Designing a minibinder against beta-hydroxyacyl-ACP dehydratase

The target was beta-hydroxyacyl-ACP dehydratase, an enzyme of fatty acid synthesis: MITVAEIKRMLPHRYPMLLVDRVTELVPGERASGLKAVTCNEPWYEGMPDTASEEDYHYPWTVLIESWCHVAGVLVTWDRPNPDVRSGKAMLLGGISDAEFHRPVVPGDVVEHHVRLARRVGETYVFEGESLVGKETALTIGRLTMTMRPASDLAAPPMSAPPTSAPPAAEPRVPGPSLPDPPVPDPL

The starting design was a 67-residue minibinder: KEEFILISISSDNGEDALKKALKFADENGIPVKERKTKNTKIYKSVDEKKLFEAILFGNYFLLLIKV

Computed backbone of the complex, before any changes:
């Protein structure tokens, strides 16, 4: 069991982008599992009107995947507690394949992320896994690729398809743990 | 195999990134449902076959697109 205080020594993410509450299993070099409790007080629900539908409370898929990626980040960085990111490496998302979305996640759900390292070639990591709510699958990820890069290599994030352009000279932050203190954004 | 683009950034250029993402949705005929508050803008596709999800929260921009 890795607590949120310990996770903060492994990952640079902070409120409101600290999206894993506990790591419940860690098998170095192989797999990790983590929990995210979803509540009605998440930032994505700010200003939710009294007339909101049940669908309006579906947890955003992009945020759920970010939460899953935080567990992947712990699997990669657990033996290097929150090092100062100003002189090290950051994780760059390379892509997602075969993602399936099986049921919505809503307030009151406790999400269990399961992340398995399928392959590592140098600084490139390939993950697979799923997110569960109880016995039900919410999200399946067939392949998610992340690469550790020196923070100085971070330009606009790569896009395999439009929008027609990324912001020039932006300091985008890529998914995954940012180990030196980067000027870049949080991971997925 | 299905491919997805996922972007997660924190920068002062989040509004520009959102504008580009919405232009992509428009150019590809992806109708979106908008929810907008003081600190949050959320856009979700209404057609599950054309997944598009964009969130701007403060300076955080998150995007998921099925390509």
């Amino acid at each position: 069991m890795i607590t949120v205080a310990e996770i903060k020594r492994m990952l640079p993410h902070r409120y409101p982008m600290l999206l894993v509450d506990r790591v419940t299993e860690l098998v170095p070099g192989e797999r990790a599992s983590g929990l995210k409790a979803v509540t009605c007080n998440e930032p994505w629900y700010e200003g939710m009107p009294d007339t909101a539908s049940e669908e309006d409370y579906h947890y955003p898929w992009t945020v759920l995947i970010e939460s899953w990626c935080h567990v992947a980040g712990v699997l990669v960085t657990w033996d290097r507690p929150n090092p100062d990111v100003r002189s090290g490496k950051a994780m760059l998302l390379g892509g997602i394949s075969d993602a399936e979305f099986h049921r919505p996640v809503v307030p009151g759900d406790v999400v269990e992320h399961h992340v398995r390292l399928a392959r590592r070639v140098g600084e490139t990591y390939v993950f697979e896994g799923e997110s569960l709510v109880g016995k039900e699958t919410a999200l399946t990820i067939g392949r998610l690729t992340m690469t550790m890069r020196p923070a100085s290599d971070l330009a606009a994030p790569p896009m395999s398809a439009p929008p027609t352009s990324a912001p020039p000279a932006a300091e985008p932050r890529v998914p995954g743990p940012s180990l030196p203190d980067p000027p870049v954004p949080d991971p997925l | 195999k299905e491919e997805f683009i996922l972007i997660s950034i924190s920068s002062d250029n989040g509004e520009d990134a959102l504008k580009k993402a919405l232009k992509f949705a428009d150019e590809n005929g992806i109708p979106v449902k908008e929810r907008k508050t003081k600190n949050t803008k959320i856009y979700k596709s209404v057609d599950e076959k054309k997944l598009f999800e964009a969130i701007l929260f403060g300076n955080y921009f998150l995007l998921l697109i099925k390509v």

The binder's first strand paired with the target's backbone around I96 and D98. Its sheet covered a largely nonpolar patch that included target W61, T62, I65, L93 and F101, while its second and third strands reached the target's loop around W44 and E46. All structures and outcomes here were computed, and no binding was measured. Each variant was built on the baseline, meaning the best design so far, and compared with it.

The first variant changed E to A at position 27, K to L at position 44, E to A at position 53 and I to Y at position 65. Binder E53 had rested against target P60, W61 and T62, hydrogen bonding to the backbone of the latter two. Binder K44 had grazed target H58, and the other two had no stable contacts. In predicted binding, this set was inferior to the baseline. A53 only brushed target T62, and the binder settled into a different pose. Losing the glutamate's hydrogen bonds was a plausible cause, though not an isolated one.

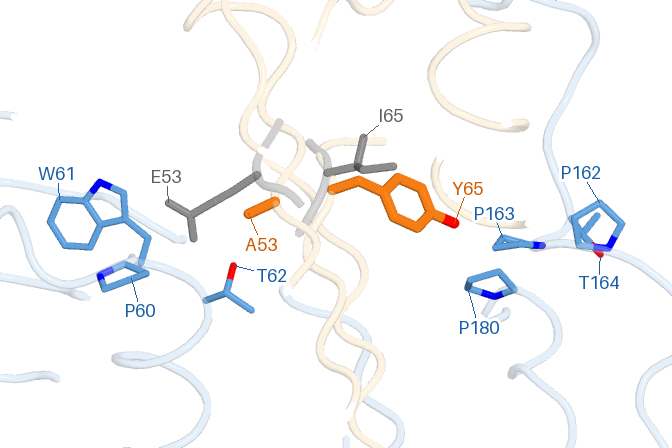
E to A at position 53 and I to Y at position 65, with target P60, W61, T62 and P180; old side chains are gray, new ones orange and target residues blue. Each close-up shows one of several predicted models, with close polar atoms joined by dashes; a bond that most other predictions lack is treated as absent in the text.

Next came A to N at position 21, F to K at position 24, K to R at position 33 and L to A at position 64. The first two had no lasting contacts. Binder K33 had formed a salt bridge with target D56, and L64 had nestled against target W61, T62, I65 and F101. This variant showed much poorer predicted binding. R33 paired with target E55 instead, while A64 scarcely reached target T62. Alanine probably left the nonpolar patch underfilled, although the other mutations may have contributed.

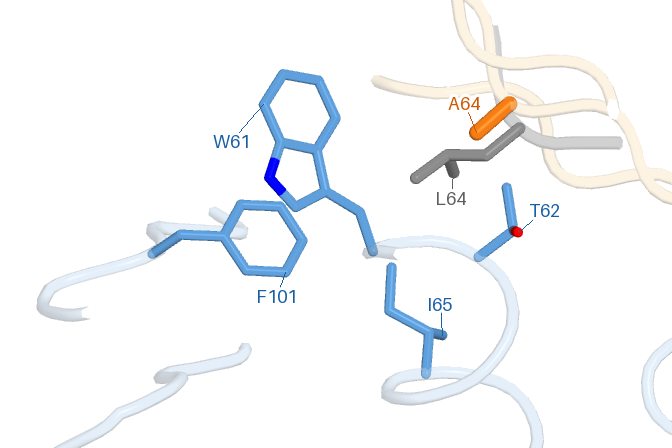
L to A at position 64, with target W61, T62, I65 and F101.

T to V at position 40 was tried alone. The threonine had hydrogen bonded to target E46. Compared with the baseline, the mutation produced tighter predicted binding and was carried forward. Valine, similar in shape but lacking the hydroxyl, only skimmed target P43 and E46. Nearby, however, binder T37 now lay against target E46, N39 added a backbone hydrogen bond to it, and F57 reached target W44. The gain may have come from this resettling around the loop.

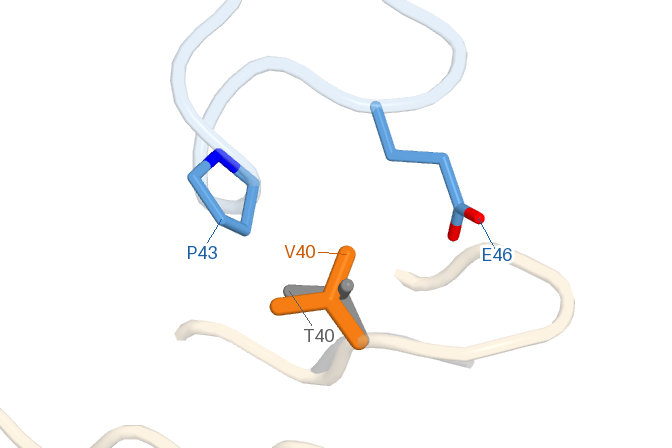
T to V at position 40, with target P43 and E46.

The following variant combined L to F at position 6 with I to V at position 9. In the new baseline, L6 touched target I65 and L93, and I9 had no stable contact. Predicted binding went up, and both mutations were kept. F6 spread across target T62, I65, E66, L93 and I96, while V9 stayed out of contact. The larger ring likely filled the space between the target's helix and strand more completely, though it was not tested alone.

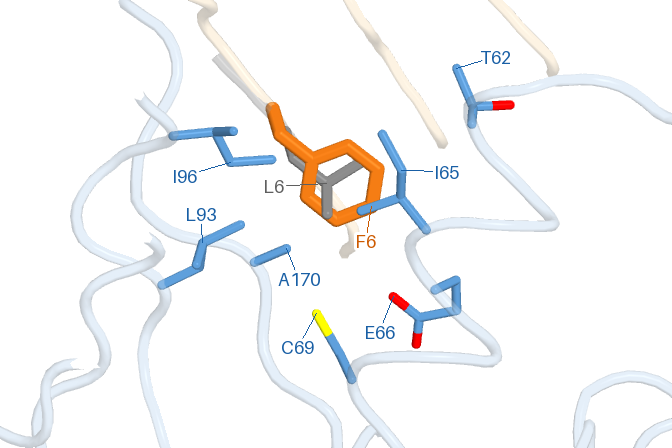
L to F at position 6, with target T62, I65, E66, L93 and I96.

N to E at position 13 was then paired with R to F at position 35. Binder N13 had no regular partner, but R35 had hydrogen bonded to the backbone of target W44 and E46 and leaned on M48. The pair was predicted to be inferior to the baseline. F35 lay against target D56, whose salt bridge with binder K33 disappeared, and E13 made no stable contact. A phenyl ring cannot donate hydrogen bonds as arginine does, which may explain the decline.

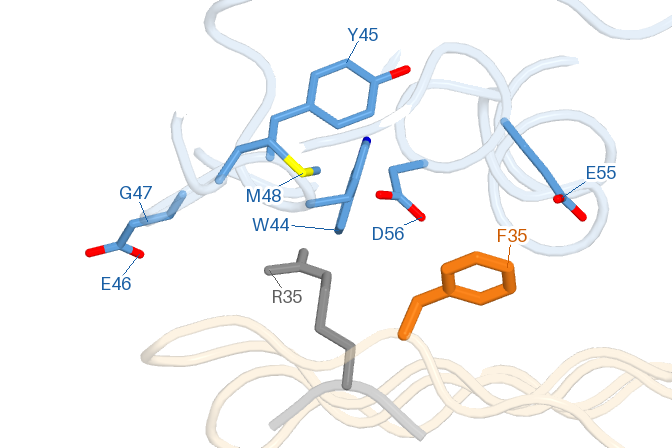
R to F at position 35, with target W44, E46, M48 and D56.

E to V at position 3 replaced a side chain that touched and hydrogen bonded to target S97. The variant showed essentially unchanged predicted binding, so the baseline stayed. V3 made only glancing contact with target I96, S97 and P172, suggesting that the hydrogen bond had contributed little overall.

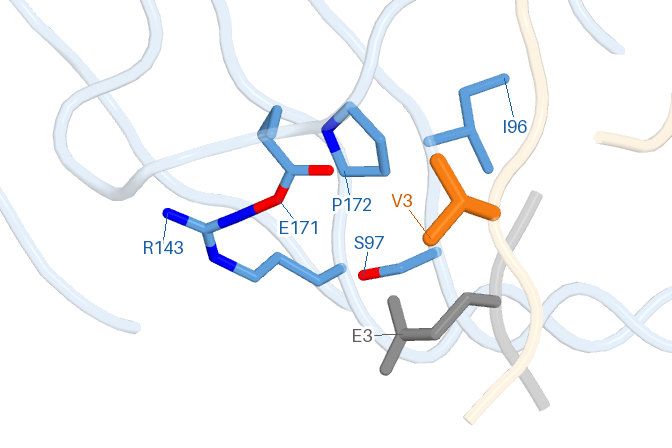
E to V at position 3, with target I96, S97 and P172.

Another variant changed F to L at position 6, I to V at position 7, V to I at position 40 and L to A at position 64. Binder F6 and L64 had covered the patch around target I65, V40 had touched target E46, and I7 had no stable contact. Together these produced much looser predicted binding. L6 left the patch, A64 retained only target T62, and I40 lay against target W44. Binder E2 also lost its backbone pairing with target D98. Shrinking two central side chains at once probably unseated the first strand.

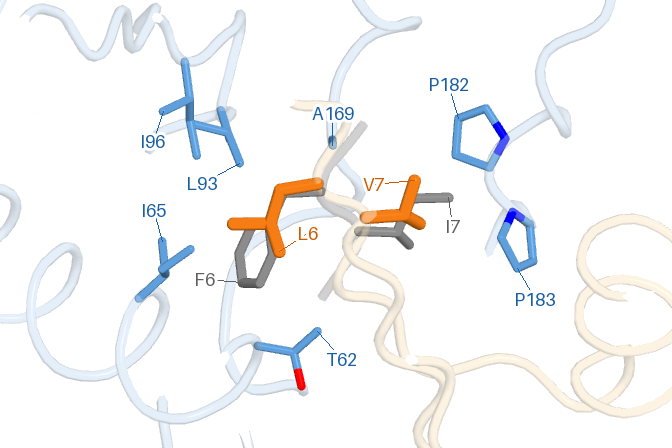
F to L at position 6 and I to V at position 7, with target T62, I65, L93, I96 and A169.

F to Y at position 6 came with F to I at position 57, L to M at position 63 and L to F at position 64. Besides F6 and L64 on the central patch, this replaced F57, which sat on target P16 and P43, and L63, which grazed target T62. Predicted binding went down. Y6 kept the ring's contacts and added hydrogen bonds to target T62 and E66. I57 added target W44, M63 reached target M159, and F64 lost target I65. Burying a hydroxyl or crowding the patch may have carried a cost, but the contacts did not single out a cause.

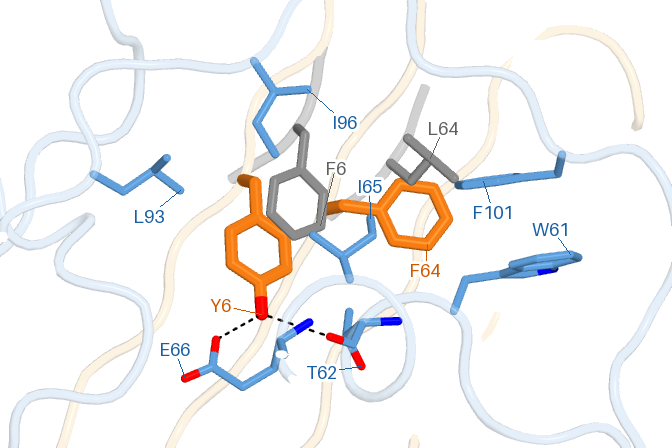
F to Y at position 6 and L to F at position 64, with target W61, T62, I65, E66 and F101.

F to L at position 4 was combined with K to L at position 20. Binder F4 had paired its backbone with target I96 and set its ring against I96, A99 and F101, while K20 had no stable contact. In predicted binding, the pair was on par with the baseline and was not kept. L4 preserved all of the phenylalanine's contacts, so this spot apparently did not require an aromatic ring.

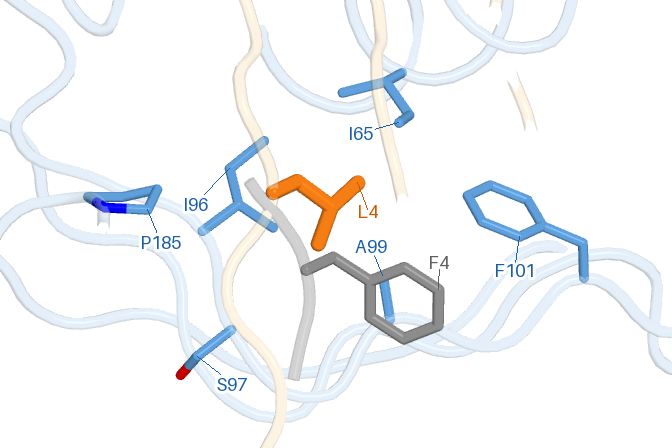
F to L at position 4, with target I96, A99 and F101.

Then came S to M at position 10 and T to N at position 37. The serine had brushed target M159, and the threonine had touched and hydrogen bonded to target E46. This variant showed about the same predicted binding, leaving the baseline in place. M10 reached target P12, and N37 stayed against target E46 without the hydrogen bond. Either these contacts mattered little or the gains and losses offset each other.

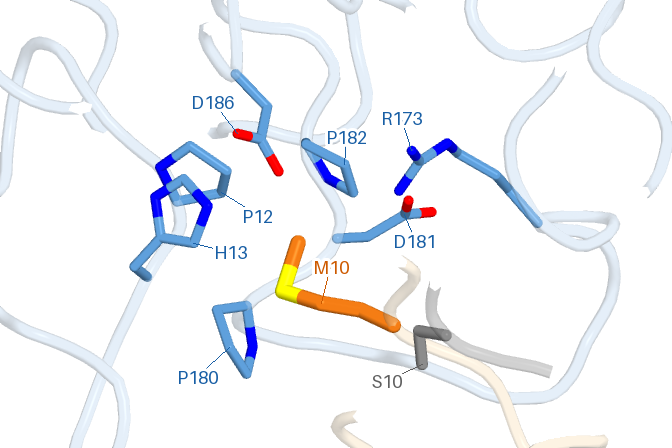
S to M at position 10, with target P12 and H13.

The next set was K to G at position 1, S to E at position 10, F to Y at position 24 and P to E at position 31. Binder K1 had made a backbone hydrogen bond to target D98, S10 had brushed target M159, and the others had no lasting contacts. The set produced tighter predicted binding and became the baseline. G1 only grazed target D98, and the other new residues had no stable partners. As the pose adjusted, binder L62 gained target V63 and L64 lost target T62. The contacts did not explain the improvement.

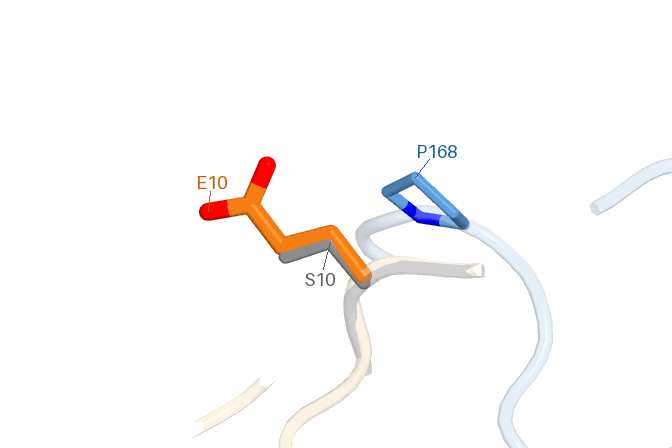
S to E at position 10, with target P168 and the old binder laid onto the new pose.

F to V at position 6 was tried with E to D at position 10, I to L at position 42 and F to Y at position 61. Binder F6 had spanned the central patch and I42 had rested on target W44, while the other two had no stable contacts. Predicted binding fell. V6 held on to target L93 and I96 but no longer reached T62, I65 or E66, and L42 only skimmed target W44 and P60. Valine was probably too short to bridge strand and helix, though the weaker contact at position 42 could also have mattered.

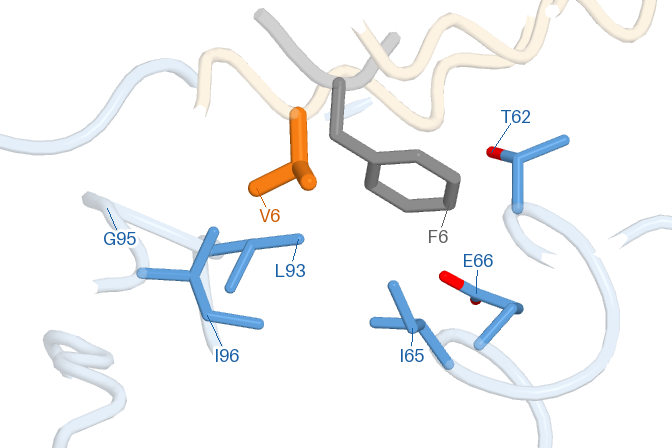
F to V at position 6, with target T62, I65, E66, L93 and I96.

F to I at position 4 and F to I at position 6 replaced both rings flanking target I96. In predicted binding, this variant was far inferior to the baseline. I4 kept target A99 and F101 but lost its backbone pairing with I96, and I6 lost target T62 and E66. Binder E2 also came away from target D98. Since leucine had been tolerated at position 4, isoleucine's branching near the backbone may have fitted poorly there, compounding the loss of reach at position 6.

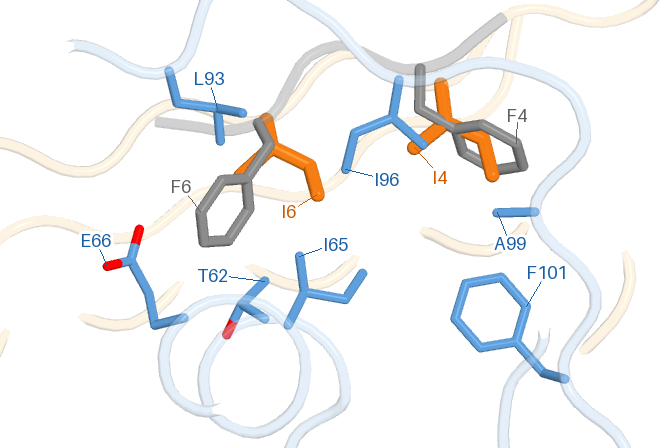
F to I at positions 4 and 6, with target T62, I65, E66, I96, A99 and F101.

I to L at position 5 altered a residue with no stable target contact. The variant showed roughly unchanged predicted binding and was set aside. L5 found no partner either, as might be expected when alternating side chains along a strand point to opposite faces.

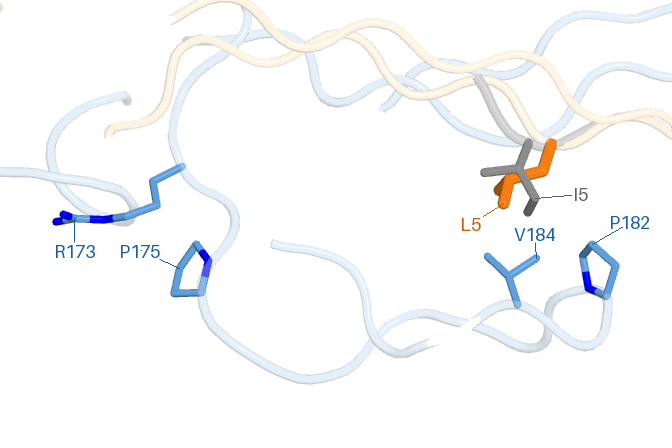
I to L at position 5, with target R173, P175, P182 and V184.

E to A at position 2 was paired with V to Q at position 67. Binder E2 had hydrogen bonded to target D98 through the backbone, and V67 had grazed target L179. The pair produced equivalent predicted binding and was not carried forward. A2 paired with the backbone of target D98 and A99, while Q67 had no stable contact. Position 2 seemed to work through its main chain, which alanine supplied equally well.

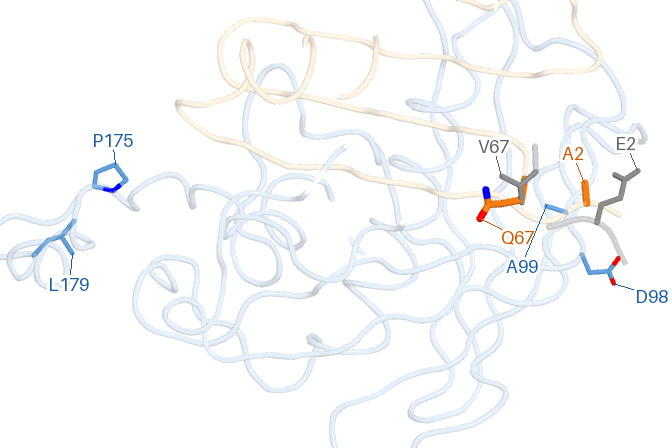
E to A at position 2 and V to Q at position 67, with target D98, A99 and L179.

E to L at position 53 was tested alone. The glutamate had lain against target P60, W61 and T62, hydrogen bonding to the backbone of W61 and T62 and to the T62 side chain. Predicted binding dropped. Leucine still touched target P60 and T62 but made no hydrogen bonds, and binder K33 lost its salt bridge with target D56. Backbone NH groups at the start of a helix suit a carboxylate, so the glutamate probably served as a cap that leucine could not provide.

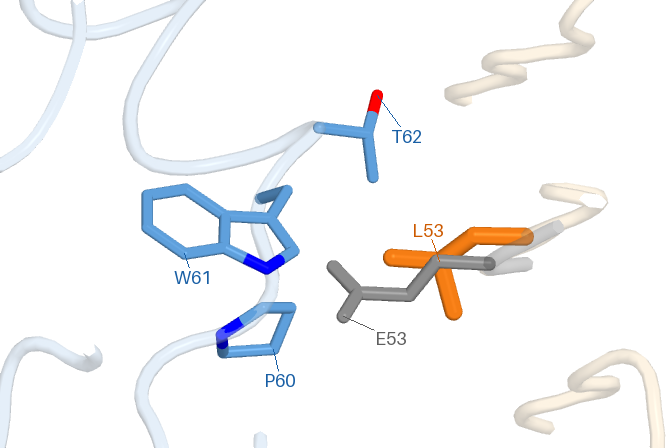
E to L at position 53, with target P60, W61 and T62.

A further variant combined F to Y at position 6, D to Y at position 12, A to L at position 17 and E to N at position 53. Binder F6 had filled the central patch and E53 had bonded to target W61 and T62, while the other two had no stable contacts. The combination was predicted to be inferior to the baseline. Y6 again added hydrogen bonds to target T62 and E66, but N53 merely rested on T62. Asparagine, shorter and uncharged, likely could not cap the helix, and the tyrosine's own effect remained unresolved.

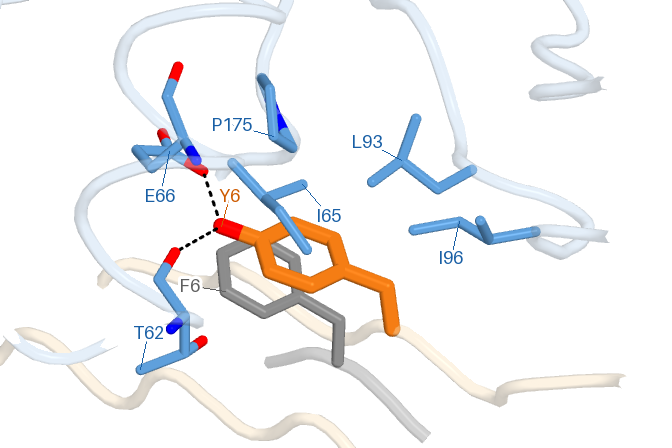
F to Y at position 6, with target T62, I65, E66, L93 and I96.

The best design overall carried V40, F6, V9, G1, E10, Y24 and E31. It was predicted to bind far better than the starting design, with a confidently modelled interface.

Its sequence was: GEEFIFISVESDNGEDALKKALKYADENGIEVKERKTKNVKIYKSVDEKKLFEAILFGNYFLLLIKV

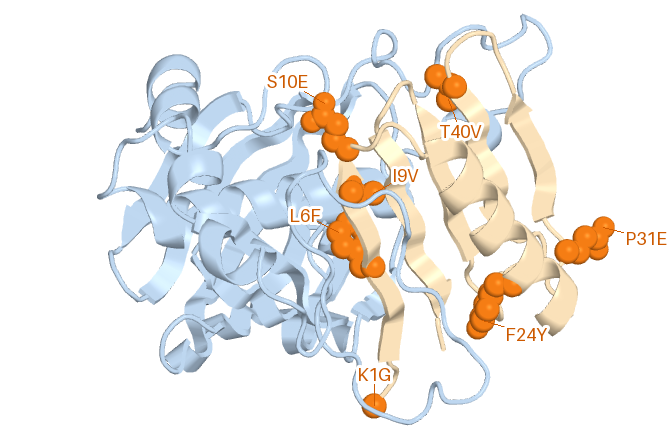
The whole final complex, with the target pale blue, the binder pale orange and the side chains that differ from the start as orange spheres.

For this target, the predictions favored a binder strand paired with the target's backbone at I96 and D98, backed by well-fitted nonpolar side chains. That meant phenylalanine at binder position 6 between the target's helix and strand, phenylalanine or leucine at position 4, and leucine at position 64 against target I65 and F101. They also favored glutamate at position 53 facing target W61 and T62, and valine over threonine at position 40. With less certainty, they supported keeping arginine at position 35 to bond with the target's loop backbone. Binder positions 2, 3 and 5 tolerated the substitutions tried.

The predictions argued against replacing binder E53, shrinking position 6 or 64, or putting isoleucine at both positions 4 and 6, although much of that evidence came from combined mutations. Tyrosine at position 6 added hydrogen bonds yet appeared only in variants predicted to bind worse, so extra bonds alone were no sign of a better design.